Client: The target is a bacterial DUF2007 domain-containing protein: MENFERIIKLENEIEAQLVGSILEERGIPHFIRTFHDTAYDGLIQVVEGWGEVLAPSEYKDTIISIVEDVRQNRDEN

The starting antibody Fv, numbered sequentially along each chain, is: VH: QVQLVQSGAEVQKPGASVKVSCKASGYTFTKRIINWVRQATGQGLEWMGWMNPENGQTGYAQKFQGRVTLTRNTSISTAYMELTSLRSEDTAVYYCATENPNLPNGSLAAYYWGQGTLVTVSS VL: DIQLTQSPSSLSASVGDSVTITCRASQGTNDDFAWYQQRPGKVPEVLIYAASYLLSGVPSRFSGSGSGTDFTLTISSLQPEDVATYYCQKSEGLILTFGQGTRLEIK

Co-folded model of the target and the binder:
């Protein structure tokens, strides 16, 4: 049995959508949780983040790299 | 309001199969993992596996691997647990349960529970 | 996989007593750890999540502590309605592990 472990927290819905699209395109098994049922951005953006990615541990480094690349591309703009 | 409503009690003979349903309401069915847990009379809680309703992925406890199948029908927000090759020691109450992702720190505890389904295996 | 061992398996105490239930994990990996109460004839209910956070509506006489491999549930000033079986539960990603339970009775 392949265990899904908690890999990395996601900062907002846009990041989650982008990361999710990349993981789907690459065929990486994943589960994205949101910590807010009616999550809207704005002043209620919390320190705990928007949600998280769970996936099999063999993909951990790959997923962290994907999220970091998404964040670096955002910061370079 | 989150609610999990399970199908009614079952009586089965050894060697048969049983399929228990769990209808979810009050949340987006595809966004939360469904766990299945059983409890024999006077015994502890025993985790059987998880199922992701969005894509049907599953993970099973080693004890049940090969005998349990967890599925869903997203159009009616319903999860299913099927257990095959039943034995008398499979007599238990079977629960579906799901998480509450709104808890701080994102706890994955089994928070919302169905009412339980008694499955009796007798000769 | 992780095993959880609860102590004691059962206990009997008087109203007003303070009782402690312990749970030991075979490996200390994270603090995604919960305590459940199951009253006779009822479904299990979470009392405490993340080792020490008390859920809203749970009486303040319940408290949890611990990290790593050793976790405790304490009930101060025991009440008659606290008759139940208590379970610890640890999450390792999506895998759930339950302790074997501690049956609490009132003398």
């Amino acid at each position: 049995m392949e265990n899904f472990e908690r890999i990395i927290k996601l900062e907002n819905e846009i990041e989650a959508q982008l990361v999710g699209s990349i993981l789907e395109e690459r065929g990486i098994p994943h589960f994205i949780r949101t910590f807010h049922d009616t999550a809207y951005d704005g002043l209620i953006q919390v320190v705990e983040g928007w949600g998280e990615v769970l996936a099999p541990s063999e993909y951990k480094d790959t997923i962290i790299s994907i999220v970091e690349d998404v964040r670096q591309n955002r910061d370079e703009n | 309001q989150v609610q999990l409503v399970q199908s009614g009690a079952e009586v089965q003979k050894p060697g048969a199969s049983v399929k228990v349903s769990c209808k979810a309401s009050g949340y987006t069915f595809t966004k939360r993992i469904i766990n299945w847990v059983r409890q024999a009379t006077g015994q502890g809680l025993e985790w059987m596996g998880w199922m992701n309703p969005e894509n049907g992925q599953t993970g099973y406890a080693q004890k049940f691997q090969g005998r349990v199948t967890l599925t869903r029908n997203t159009s009616i927000s319903t999860a299913y647990m099927e257990l095959t090759s039943l034995r008398s020691e499979d007599t238990a109450v079977y629960y579906c349960a799901t998480e509450n992702p709104n808890l701080p720190n994102g706890s994955l505890a089994a928070y919302y529970w169905g009412q339980g389904t008694l499955v009796t295996v007798s000769s | 996989d992780i095993q959880l061992t609860q102590s004691p398996s059962s206990l009997s105490a008087s109203v007003g007593d303070s009782v402690t239930i312990t749970c030991r994990a075979s490996q200390g990996t994270n603090d995604d750890f919960a305590w459940y109460q199951q009253r006779p004839g009822k479904v299990p209910e979470v009392l405490i999540y993340a080792a020490s956070y008390l859920l809203s509506g749970v009486p303040s006489r319940f408290s949890g502590s611990g990290s790593g491999t050793d976790f405790t549930l304490t009930i101060s000033s025991l009440q008659p309605e606290d008759v139940a079986t208590y379970y610890c539960q640890k999450s390792e990603g999506l895998i759930l592990t339950f302790g074997q339970g501690t049956r609490l009775e009132i003398k």

Consultant: All structures and outcomes here are predictions from a model, not measurements, and real binding may differ.

Client: The first trial makes H:G106F in the heavy chain and L:G93S in the light chain. What happens?

Consultant: The pair is predicted to destabilize the complex greatly. Beforehand, the backbone of H:G106 in CDR-H3 hydrogen bonds to target R6 and R33, while L:G93 in CDR-L3 grazes target N3, F4 and E5. The variant cannot be placed reliably, so contacts do not reveal which edit is responsible.

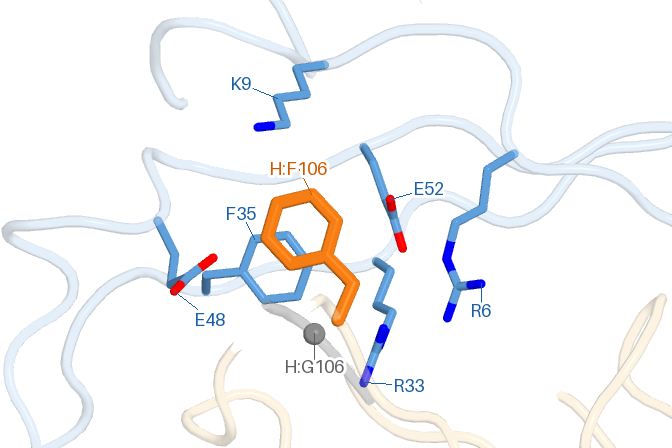
H:G106F is shown near target R6, R33 and F35, with the old side chain gray, the new one orange and target residues blue. Throughout, dashed lines are the polar contacts of just the one model drawn; a bond that most other predictions lack is treated as absent in the text.

Client: What about H:N55K with H:N102S?

Consultant: Predicted binding is improved, and this becomes the parent sequence. In CDR-H2, H:N55 only brushes target H30, whereas the longer, positive lysine forms a salt bridge with target E24. In CDR-H3, H:N102S trades a hydrogen bond to target D37 for bonds to target Q45 and the F35 backbone. H:Q57 and H:Y112 also gain hydrogen bonds. Either edit could account for the gain.

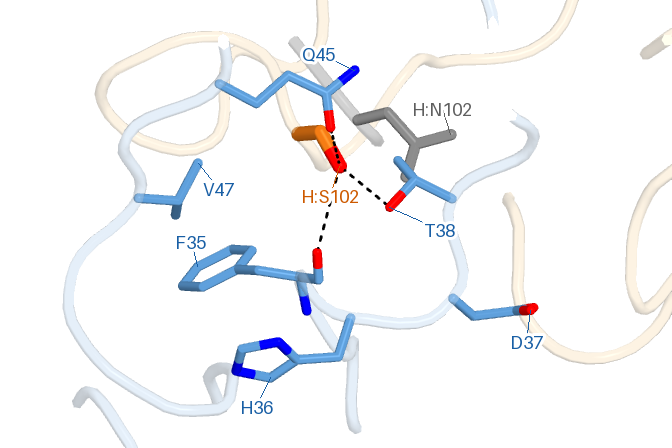
H:N102S is shown with target F35, D37 and Q45.

Client: How do H:K31L and L:L94G fare?

Consultant: They are expected to hurt badly. In the parent sequence, H:K31 in CDR-H1 rests against target D37, and L:L94 lies against target F4 and L54 while pairing backbones with F4. No dependable pose emerges afterward. Glycine removes a hydrophobic side chain and may loosen the loop, though its effect is not isolated.

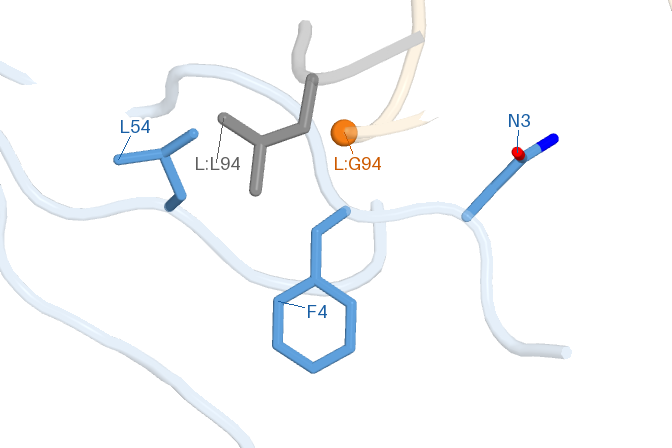
L:L94G is shown with target N3, F4 and L54.

Client: And L:D32G with L:L94F?

Consultant: The modelled interface deteriorates sharply. L:D32 in CDR-L1 loses its salt bridge to target R6, although L:D31 forms one instead. The phenylalanine touches target F4 and L54 and also reaches F31, but H:Q57, H:P101 and H:S102 lose contacts. The missing charge or the bulkier ring may disturb the wider fit.

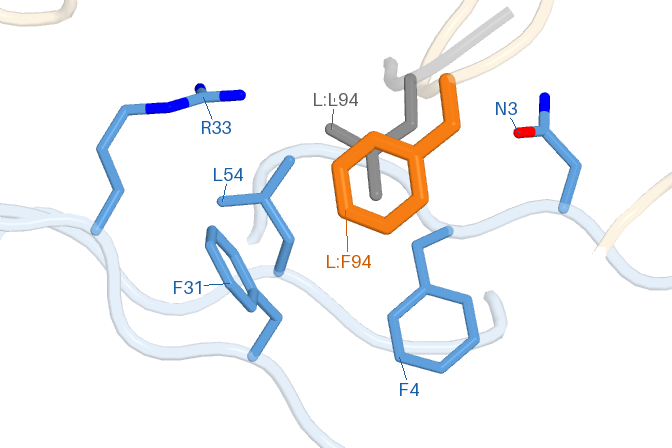
L:L94F is shown among target F4, F31 and L54.

Client: What do H:N100R and H:S102D do in CDR-H3?

Consultant: Predicted binding is reduced. H:N100 skims target D41 and L43, and arginine finds no lasting partner. The aspartate loses the serine's hydrogen bonds to target F35 and Q45, and the bond from H:Y112 to target D41 also goes. A negative charge may be unwelcome beside this acidic target loop.

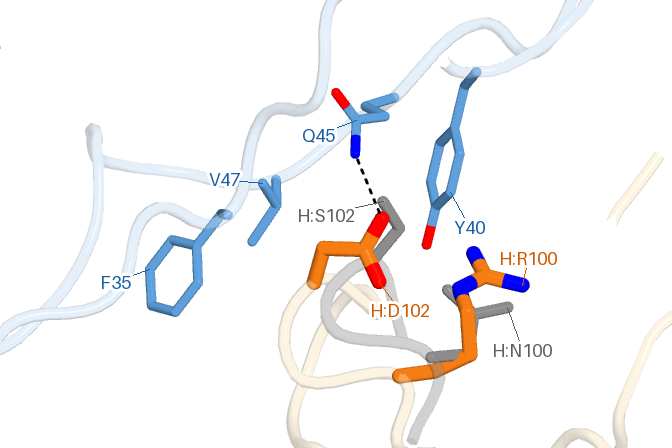
H:S102D and H:N100R are shown near target F35 and Q45, with the old binder laid onto the new pose.

Client: Suppose the edits are H:R32S and H:L108E.

Consultant: That design is far less likely to bind, by the model. H:L108 in CDR-H3 lies against target R6 and R33, but glutamate holds neither despite its complementary charge, suggesting that this spot needs nonpolar packing. The binder shifts, H:S102 loses its hydrogen bonds, and H:R32S swaps faint contact around target D37 for faint contact with F31.

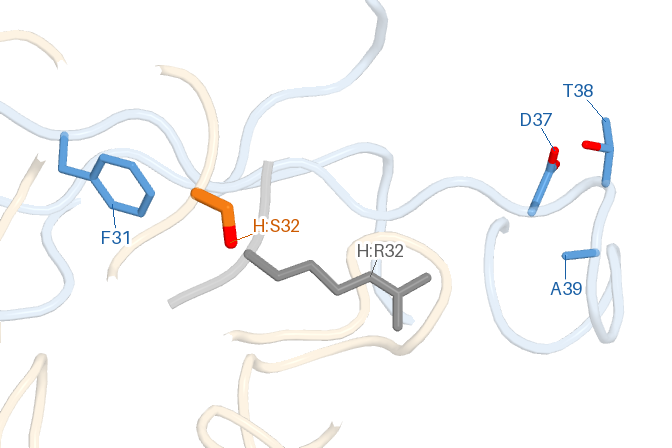
H:R32S is shown with target F31, D37, T38 and A39.

Client: What comes of H:S102D with H:L108I?

Consultant: Predicted binding is greatly reduced. The edits replace both the serine bonded to target F35 and Q45 and the leucine lying against target R6 and R33. Isoleucine is still nonpolar, so its different branching may matter, but the aspartate could be responsible, and the pose is too uncertain to tell.

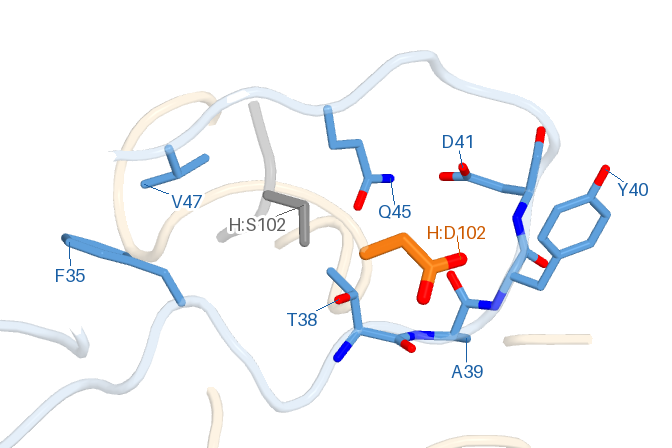
H:S102D is shown near target F35, D41 and Q45, with the variant laid onto the earlier design's pose.

Client: How about H:N100K and L:D32L?

Consultant: These are predicted to destabilize the complex severely, leaving no trustworthy pose. H:N100 has only glancing contacts to lose, whereas leucine cannot reproduce the salt bridge from L:D32 to target R6. That loss is a plausible cause, though the lysine may contribute.

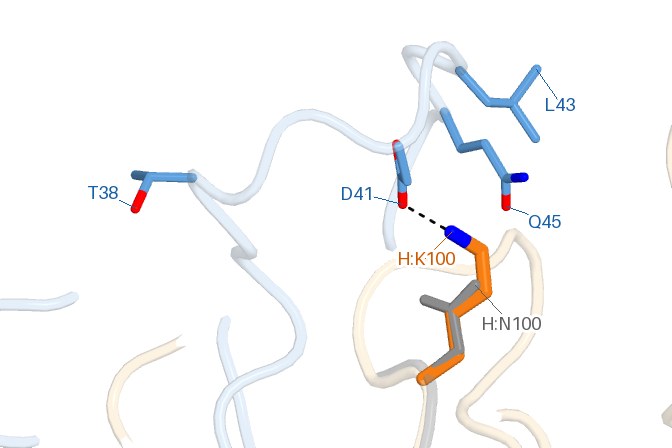
H:N100K is shown with target D41, L43 and Q45.

Client: What follows from H:R32Y with H:L103T?

Consultant: The modelled interface deteriorates. Tyrosine settles against target D37, which the arginine only grazes, while threonine gives up the leucine's light touch on target L43 and V47. The binder shifts, and H:Q57 and H:S102 lose bonds to the target backbone, which may outweigh the new packing.

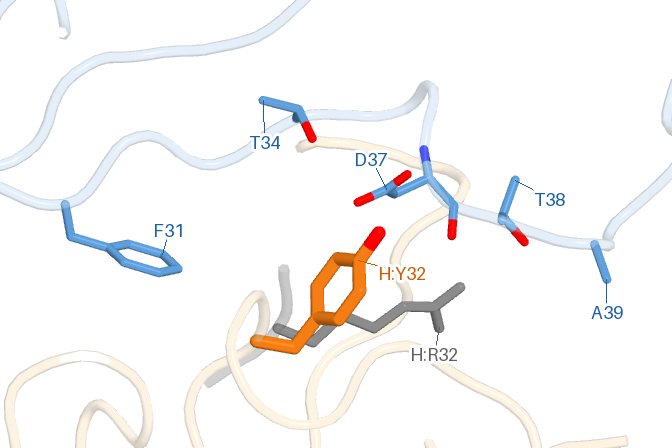
H:R32Y is shown with target F31, D37 and T38.

Client: And H:L103F with L:L94I?

Consultant: Predicted binding is essentially unchanged, so the parent sequence stays. Isoleucine preserves the leucine's backbone bonds and its packing against target F4 and L54, suggesting that a similar aliphatic side chain suffices. Phenylalanine makes fuller contact with target L43, but H:S102 loses its bond to target Q45.

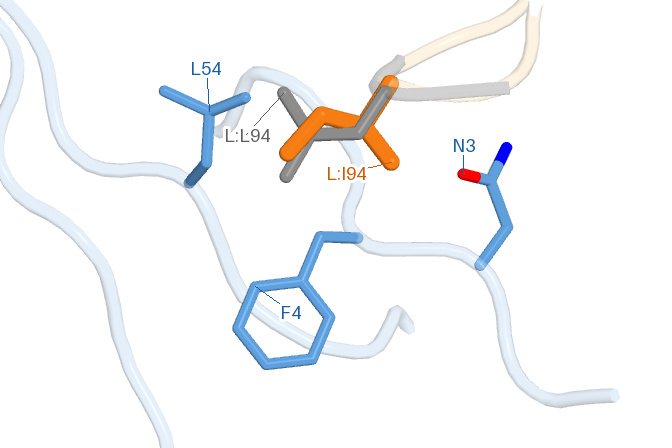
L:L94I is shown with target N3, F4 and L54.

Client: What is the effect of H:K55N and H:P101G?

Consultant: They are expected to hurt. Returning to asparagine removes the salt bridge to target E24. In CDR-H3, H:P101 sits against target F35, which glycine merely brushes. Lost charge pairing and a more flexible loop could both contribute.

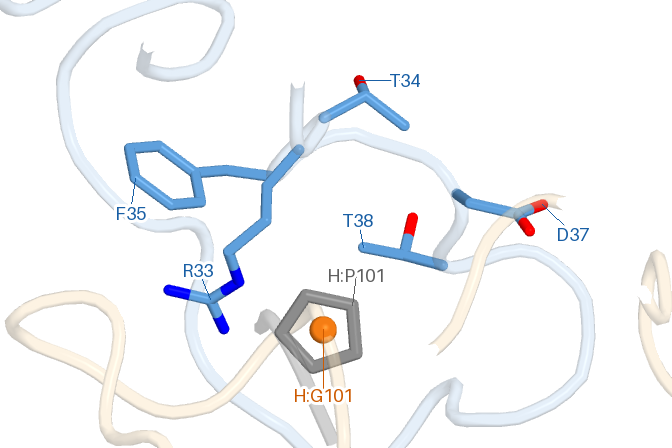
H:P101G is shown with target R33, T34 and F35.

Client: How does H:G59H with H:G106H turn out?

Consultant: The modelled interface improves, making this the parent sequence. H:G59 in CDR-H2 has no stable contact, but histidine bonds to the backbone of target M1 and N3 and lies against E2 and N3. H:H106 keeps the backbone bonds to target R6 and R33 and adds packing against F35. H:W50 also engages target N3. Both rings seem to fill unused space, so H:106 need not be glycine.

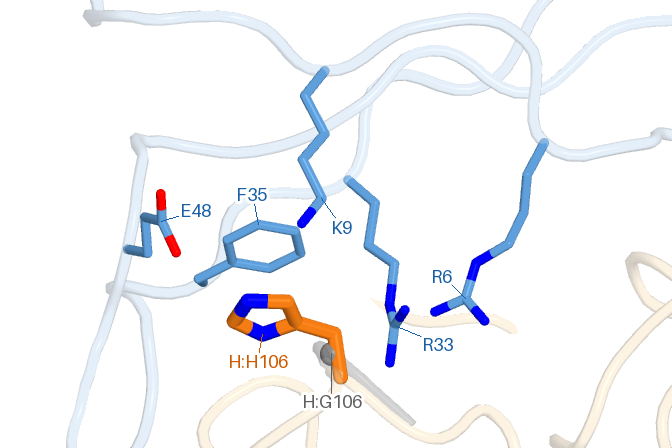
H:G106H is shown with target R6, R33 and F35.

Client: What about H:H106G with H:L108F?

Consultant: By the model, this is much less likely to bind. Glycine keeps the backbone bonds but gives up target F35. Phenylalanine retains target R6 and R33 and reaches L54, yet H:W50 and H:Q57 lose contacts at the target's N-terminus. The larger ring may unsettle the fit, though the reversion could also matter.

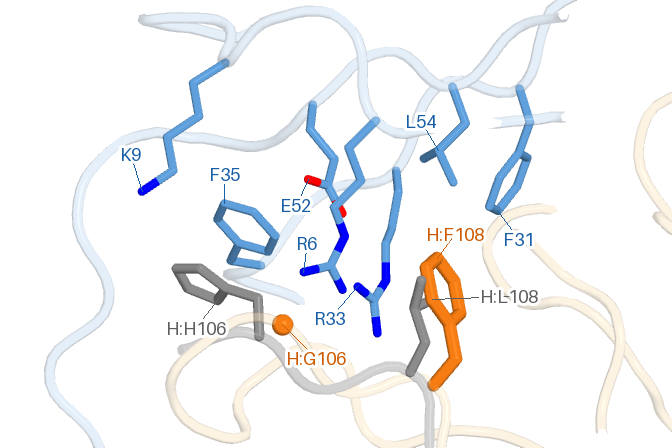
H:H106G and H:L108F are shown with target R6, R33, F35 and L54.

Client: What happens with L:Y53N and L:I95R?

Consultant: The pair is predicted to stabilize the complex and joins the parent sequence. L:53 in CDR-L2 has no persistent target contact with either residue. In CDR-L3, arginine keeps the backbone bond to target N3 but loses the isoleucine's packing there. H:H106 gains a bond to the backbone of target E48, but the local contacts do not explain the improvement.

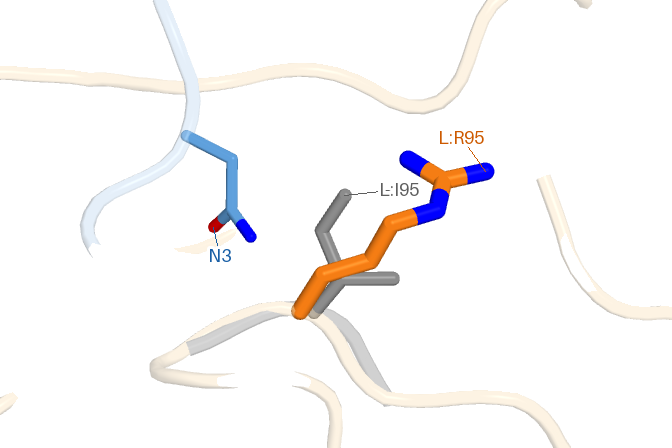
L:I95R is shown beside target N3.

Client: And H:T28H with H:Q57V?

Consultant: Predicted binding is sharply reduced. In CDR-H1, histidine keeps the threonine's hydrogen bonds to target D37 and adds packing. In CDR-H2, valine retains target F4 but loses M1, while H:H59 and L:R95 lose bonds to target N3. A looser hold on the target's N-terminus is the likelier explanation.

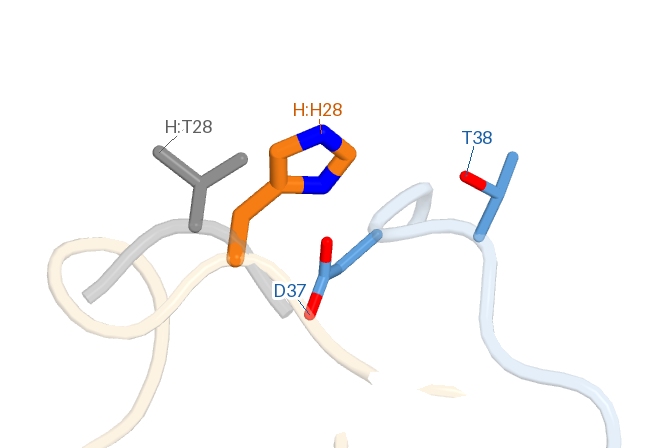
H:T28H is shown with target D37 and T38.

Client: Which design is best overall?

Consultant: The one carrying H:N55K, H:G59H, H:N102S, H:G106H, L:Y53N and L:I95R. Its interface is confidently modelled, and its predicted binding is greatly improved over the start: VH: QVQLVQSGAEVQKPGASVKVSCKASGYTFTKRIINWVRQATGQGLEWMGWMNPEKGQTHYAQKFQGRVTLTRNTSISTAYMELTSLRSEDTAVYYCATENPSLPNHSLAAYYWGQGTLVTVSS VL: DIQLTQSPSSLSASVGDSVTITCRASQGTNDDFAWYQQRPGKVPEVLIYAASNLLSGVPSRFSGSGSGTDFTLTISSLQPEDVATYYCQKSEGLRLTFGQGTRLEIK

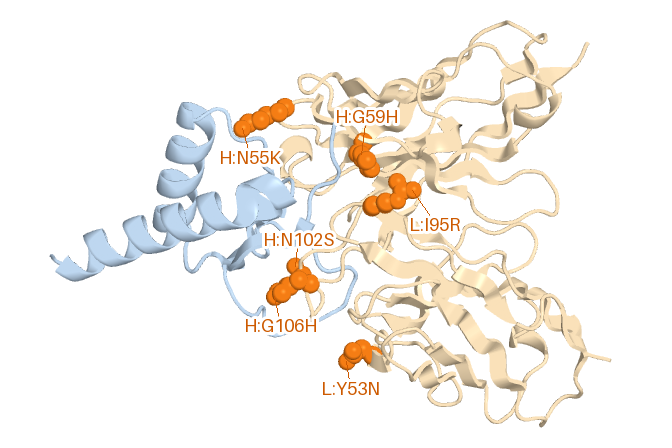
The whole final complex is shown with the target pale blue, the binder pale orange and side chains that differ from the start as orange spheres.

Client: What does this target want from a binder?

Consultant: The predictions favor a close hold on its N-terminus, from M1 to F4, through H:W50, H:Q57, histidine at H:59, and leucine or isoleucine at L:94. They favor opposite charges at specific sites: H:K55 for target E24, L:D32 for target R6, and H:E99 for target R33. Those two arginines also take leucine packing from H:108 and backbone bonds from H:106. Around target F35, the preferred set is H:P101, a small neutral serine at H:102, and histidine at H:106.

Because the edits come in pairs, individual warnings are tentative. The predictions argue against aspartate at H:102, positive side chains at H:100, glycine or phenylalanine at L:94, valine at H:57, and replacing L:D32 or H:L108. Extra local packing is not expected to help when it costs the surrounding hydrogen bonds and brings no new ones.